A binder to this site on a Vibrionaceae pilin had to cover a sheet of strands in which greasy side chains lay among charged and polar ones, burying the former without stranding the latter. All outcomes here are predictions drawn from models of the two proteins together, and neither structure nor binding was measured.

Target pilin: MNEWKKGLVLFSAMLSPLAMADWQVDVNFEIDRAGKHQRAQSSVSLIPGEETILFENSQQHGVLIGKAELLEVTADEVKISLLIQEQCSDGKWRTIMSPVVQAGLNAPTSIECANTQRDELASLKVEITSV

Starting nanobody: QVQLQESGGGLVQAGGSLRLSCAASGSVSGIIVMGWYRQAPGKQRELVAHSTSGLKTGYADSVKGRFTISRDNAKNTVYLQMNSLKPEDTAVYYCNADINRGFAPPEPYWGQGTQVTVSS

Numbering runs sequentially along each chain, not by an antibody scheme. Each step mutated the best nanobody so far, called the parent, and the residues that a mutated position touched are always the pilin's.

## Step 1: N100S, A104G

In CDR3, Asn100 hydrogen-bonded to the pilin's Glu51 and Lys67, and the Ala104 backbone to Gln85. The predicted interface was worse than the parent's. Those bonds all survived, so contacts did not explain the loss; glycine may have loosened the loop.

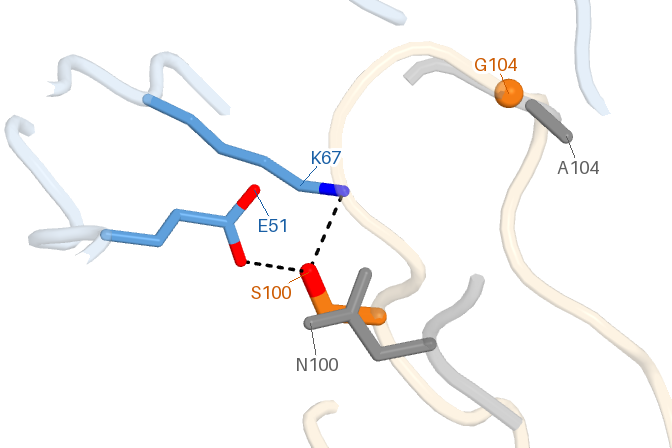
N100S and A104G near Glu51 and Lys67, with old side chains gray, new ones orange and target residues blue. Here and below, any dashes link polar atoms that lie close in one sampled model; the discussion ignores those that don't recur across predictions.

## Step 2: N100S, F103M

N100S returned alongside a mutation of CDR3's Phe103, which lay against the pilin's Ser81, Leu82 and Leu83. After both, the nanobody was predicted to bind tighter, and it became the parent. Ser100 kept both bonds, while Met103 additionally reached Lys67, Ala68 and Glu69. A flexible chain probably fitted across these strands better than a rigid ring.

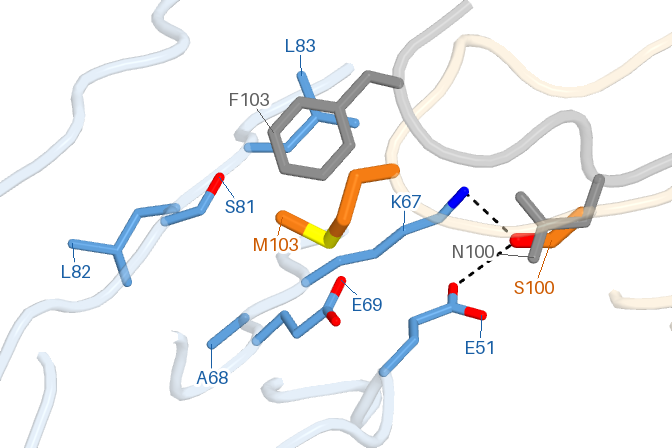
F103M and N100S with target Glu51, Lys67 to Glu69 and Ser81 to Leu83.

## Step 3: H50S, A104S

CDR2's His50 bonded to the pilin's Ser58 and covered Gly62 and Val63; the Ala104 backbone bonded to Lys67 and Gln85. The pilin was expected to be bound about as well as by the parent, which stayed. Ser50 gave up the packing, but both serines preserved the hydrogen bonds, which perhaps mattered more.

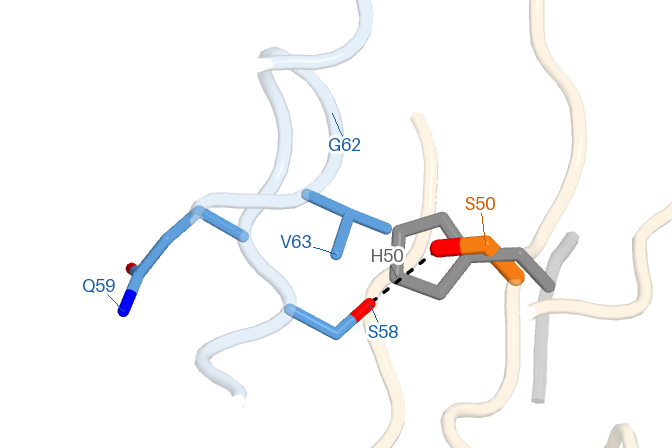
H50S beside target Ser58, Gln59, Gly62 and Val63.

## Step 4: K56Q, P105L

CDR2's Lys56 only grazed the pilin's Glu56, Asn57 and Ser58, as CDR3's Pro105 did Gln85 and Thr95. Predicted affinity improved, and both mutations were kept. Gln56 bonded to the target's Ser58 backbone, and Leu105 settled against Trp93 and Arg94. Either new contact could have supplied the gain.

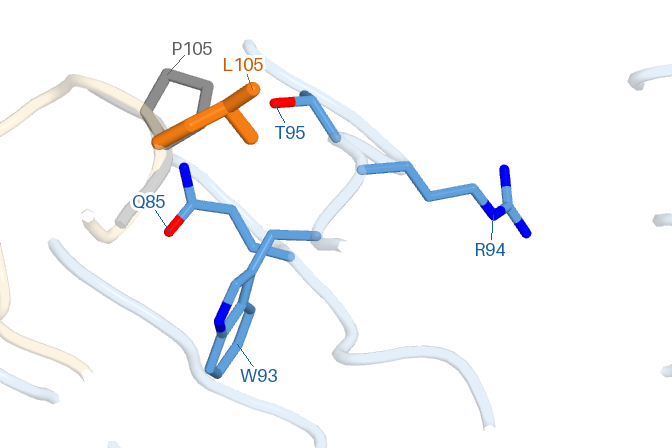
P105L among target Gln85, Trp93, Arg94 and Thr95.

## Step 5: H50S, A104L

His50, now also bonded to the pilin's Gln59 backbone, was mutated with Ala104, still holding Lys67 and Gln85. This nanobody was expected to bind less avidly than the parent. Ser50 retained only Ser58, and Leu104 only Gln85. Step 3 had tolerated H50S, casting suspicion on the bulky leucine, though that parent differed.

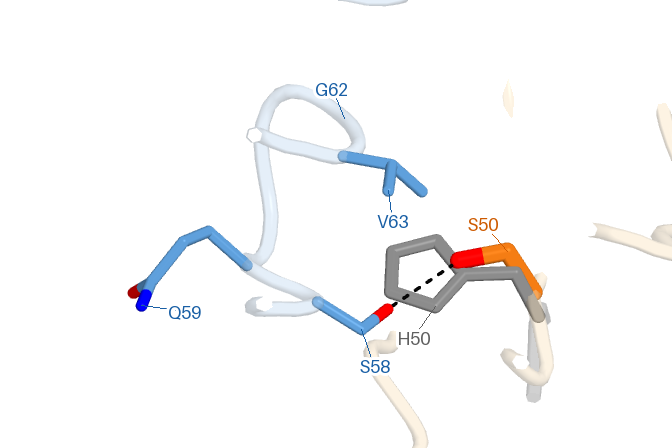
H50S with target Ser58, Gln59, Gly62 and Val63.

## Step 6: L105Y, P106T

Leu105 rested on the pilin's Trp93 and Arg94, and Pro106 on Trp93. Bearing these mutations, the nanobody bound less strongly in the model. Both new residues bonded to Lys67, and Thr106 also to Gln85, but position 105's packing and Ala104's backbone bonds vanished. The new polar contacts apparently displaced better ones.

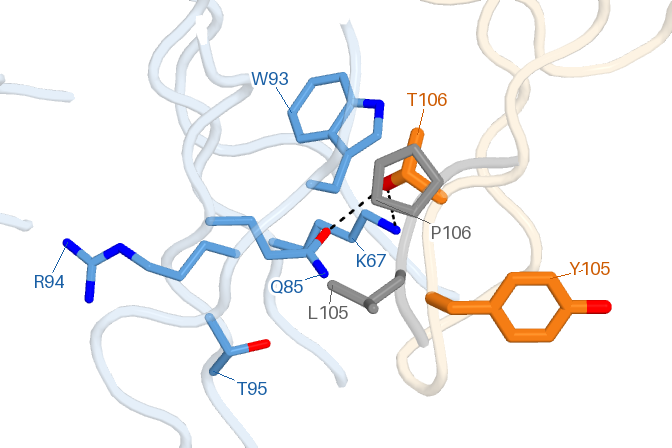
P106T and L105Y with target Lys67, Gln85 and Trp93 to Thr95.

## Step 7: I32L, A104E

CDR1's Ile32 touched the pilin's Glu56, Ile65 and Trp93, while Ala104 held Lys67 and Gln85. The predicted interface roughly equalled the parent's, and neither mutation was kept. Leu32 lost Trp93 and the nanobody's Ser100 lost Lys67, but Glu104 retained both backbone bonds, which evidently did not require alanine.

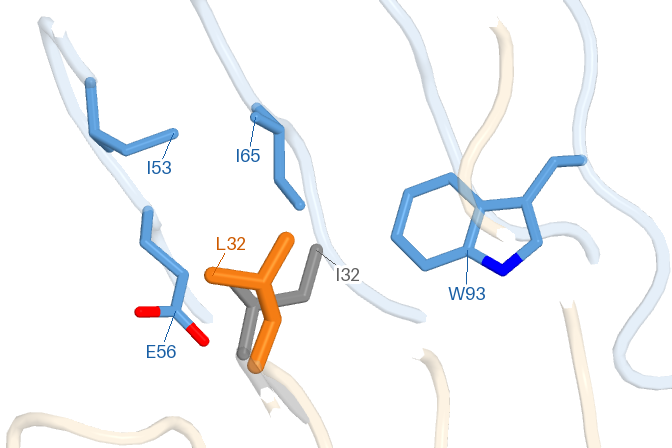
I32L near target Ile53, Glu56, Ile65 and Trp93.

## Step 8: Y59L, S100K

CDR2's Tyr59 brushed the pilin's Gln60, and Ser100 bonded to Lys67. After these mutations, modelled binding was looser. Leu59 remained peripheral. Lys100 formed a salt bridge with Glu51 and touched Ile53, but the Lys67 bond went, and the nanobody's Met103 left Glu69 and Leu82. The long cation may have disturbed the loop's seating.

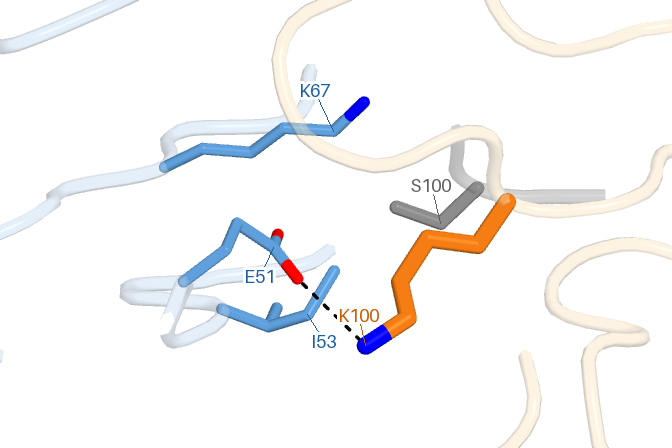
S100K with target Glu51, Ile53 and Lys67.

## Step 9: Y59I, G102Y

Tyr59 skimmed the pilin's Gln60, and CDR3's Gly102 bonded through its backbone to Lys67. The target was predicted to be held about as well as before, so the parent stood. Ile59 changed little. Tyr102 bonded to Glu69 and the Gly49 and Glu51 backbones, but the nanobody's Met103 slipped off Leu82 and Leu83, plausibly cancelling the gain.

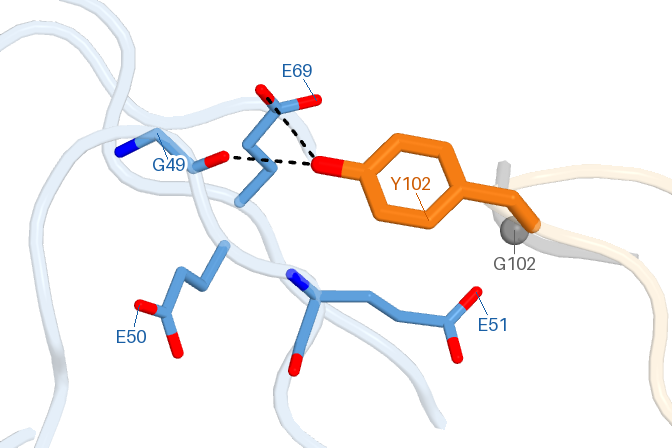
G102Y against target Gly49, Glu50, Glu51 and Glu69.

## Step 10: H50L, D98E

His50 bonded to the pilin's Ser58 and Gln59, and CDR3's Asp98 to Gln87 and Trp93. Computed affinity was compromised. Leu50 still covered Gly62 and Val63 but could offer no side-chain hydrogen bond, and the longer Glu98 lost Gln87. Either missing polar link could have been responsible.

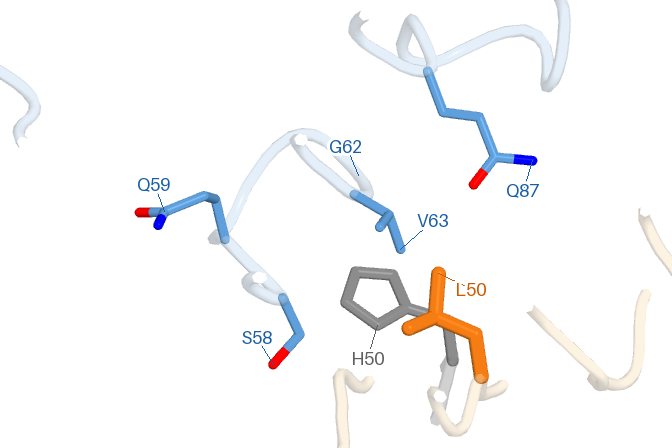
H50L with target Ser58, Gln59, Gly62, Val63 and Gln87.

## Step 11: H50K, P108T

His50 was mutated again from its seat by the pilin's Ser58, together with CDR3's Pro108, which had no stable partner. The variant was expected to bind less avidly than the parent. Lys50 abandoned Ser58 and Gln59 for Gln87, which the nanobody's Tyr37 released, while Thr108 merely grazed Trp93. Lysine seemed the likelier cause.

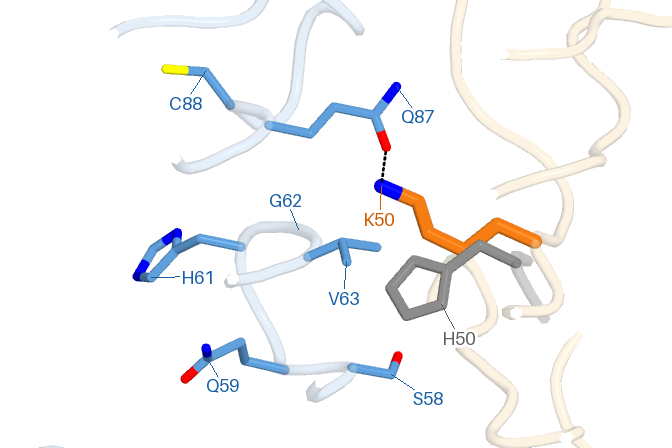
H50K amid target Ser58, Gln59, His61 to Val63, Gln87 and Cys88.

## Step 12: G54T, P108T

CDR2's Gly54 scarcely reached the pilin's Glu56, and Pro108 was unengaged. With both threonines, the nanobody was predicted to bind more strongly and became the parent. Both stayed marginal; the nanobody's Gln56 gained a bond to the target's Glu56 backbone, while its Tyr37 lost Gln87. These contacts did not clearly explain the improvement.

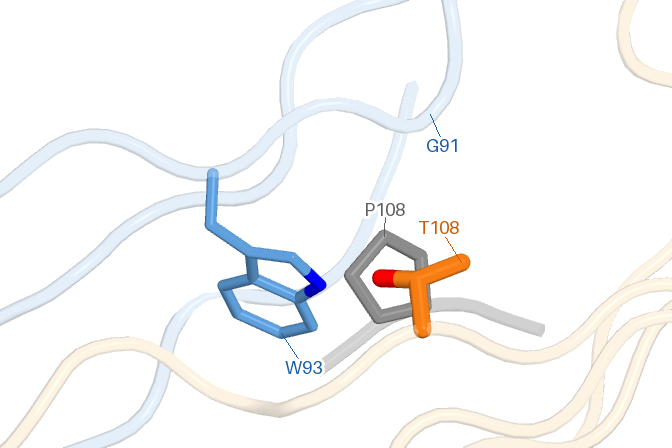
P108T near target Gly91 and Trp93.

## Step 13: S100T, M103Y

Ser100 bridged the pilin's Glu51 and Lys67, and Met103 spanned Glu51, Lys67 to Glu69 and Ser81 to Leu83. The modelled interface fell below the parent's. Thr100 held only Lys67, and Tyr103 only Ser81. As with phenylalanine, a ring seemed to fit less well than methionine.

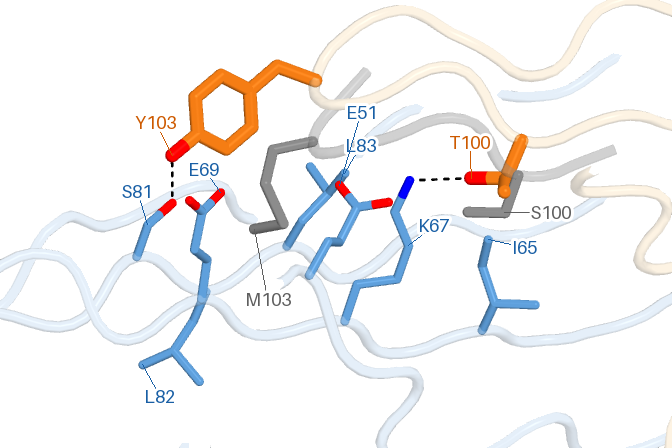
M103Y and S100T with target Glu51, Ile65, Lys67, Glu69 and Ser81 to Leu83.

## Step 14: S100V, A104P

Ser100 bonded to the pilin's Glu51 and Lys67, and Ala104 to Lys67 and Gln85. After these mutations, predicted binding was far looser. All those bonds disappeared, and the nanobody's Met103 lost part of its footing. Valine lacks a hydroxyl and proline a backbone NH, which probably left the loop poorly anchored.

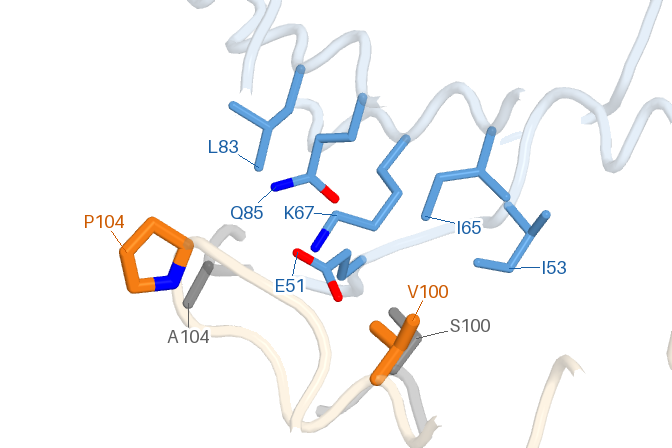
A104P and S100V with target Glu51, Ile53, Ile65, Lys67, Leu83 and Gln85.

## Step 15: I32K, G102D

Ile32 contacted the pilin's Glu56, Ile65 and Trp93, and the Gly102 backbone bonded to Glu51 and Lys67. The pilin was expected to be bound much as by the parent, which was retained. Lys32 lay against Ile53 and Glu56, and Asp102 kept only Lys67. The nanobody's Tyr37 regained Gln87, perhaps compensating.

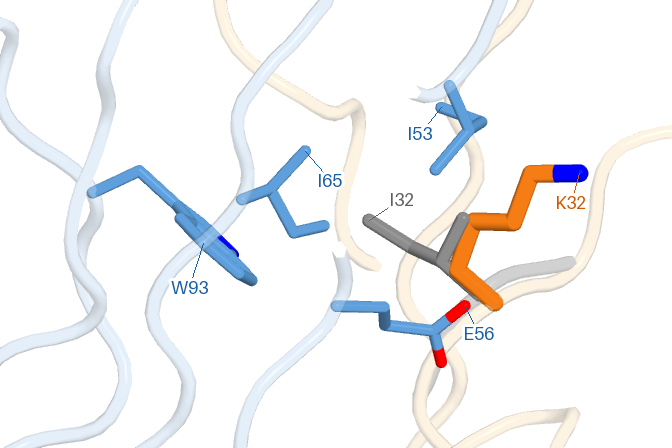
I32K with target Ile53, Glu56, Ile65 and Trp93.

## Step 16: I32V, S100G

Ile32 leaned on the pilin's Glu56, Ile65 and Trp93, and Ser100 linked Glu51 and Lys67. Predicted affinity declined. Val32 lost Trp93, and Gly100 made neither bond. Since earlier variants had shed that Trp93 contact without a net penalty, the missing hydroxyl was the likelier cause.

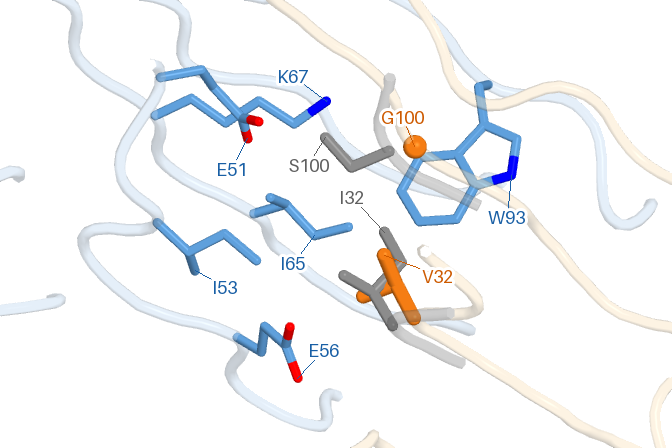
I32V and S100G with target Glu51, Ile53, Glu56, Ile65, Lys67 and Trp93.

## Step 17: S53D, P106A

CDR2's Ser53 bonded to the pilin's Glu56 through both backbone and side chain, and Pro106 lay on Trp93. This nanobody was expected to bind far less avidly than the parent. Ala106 kept Trp93 and bonded to Gln85, but Asp53 placed a negative charge beside Glu56, and the nanobody shifted position. Repulsion was the probable cause, though the lost proline may have contributed.

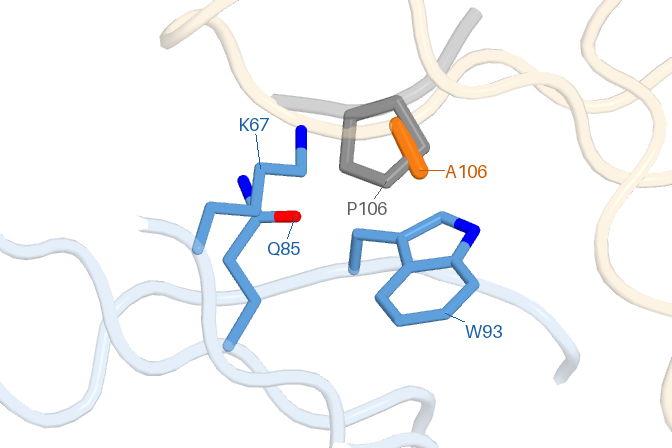
P106A near target Lys67, Gln85 and Trp93.

## What the pilin wanted

The best design came from step 12 and carried G54T, K56Q, N100S, F103M, P105L and P108T. Its interface was modelled with confidence, and its predicted binding was far better than the start's.

Final nanobody: QVQLQESGGGLVQAGGSLRLSCAASGSVSGIIVMGWYRQAPGKQRELVAHSTSTLQTGYADSVKGRFTISRDNAKNTVYLQMNSLKPEDTAVYYCNADISRGMALPETYWGQGTQVTVSS

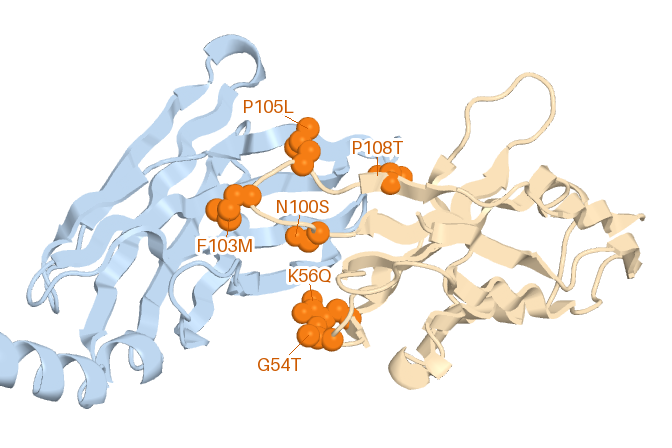
The final complex, with the target pale blue, the binder pale orange and side chains that differ from the start as orange spheres.

In CDR3, the predictions favored a small polar residue at 100 for the pilin's Glu51 and Lys67, flexible methionine at 103 across the strands, and a free backbone NH at 104, by Lys67 and Gln85. The nanobody's Asp98, Leu105 and Pro106 surrounded the pilin's Trp93, joined by CDR1's Ile32 and Val33.

In CDR2, they favored neutral hydrogen-bonding side chains at 50, 53 and 56, facing the pilin's Glu56 and Ser58. Nanobody positions 32 and 102 appeared more tolerant.

Because mutations came in pairs, individual blame remained an inference. The predictions nevertheless argued against an acid at 53, leucine or lysine at 50, rings at 103, proline at 104, and long or nonpolar residues at 100. New polar contacts tended not to pay when they cost CDR3 its existing packing.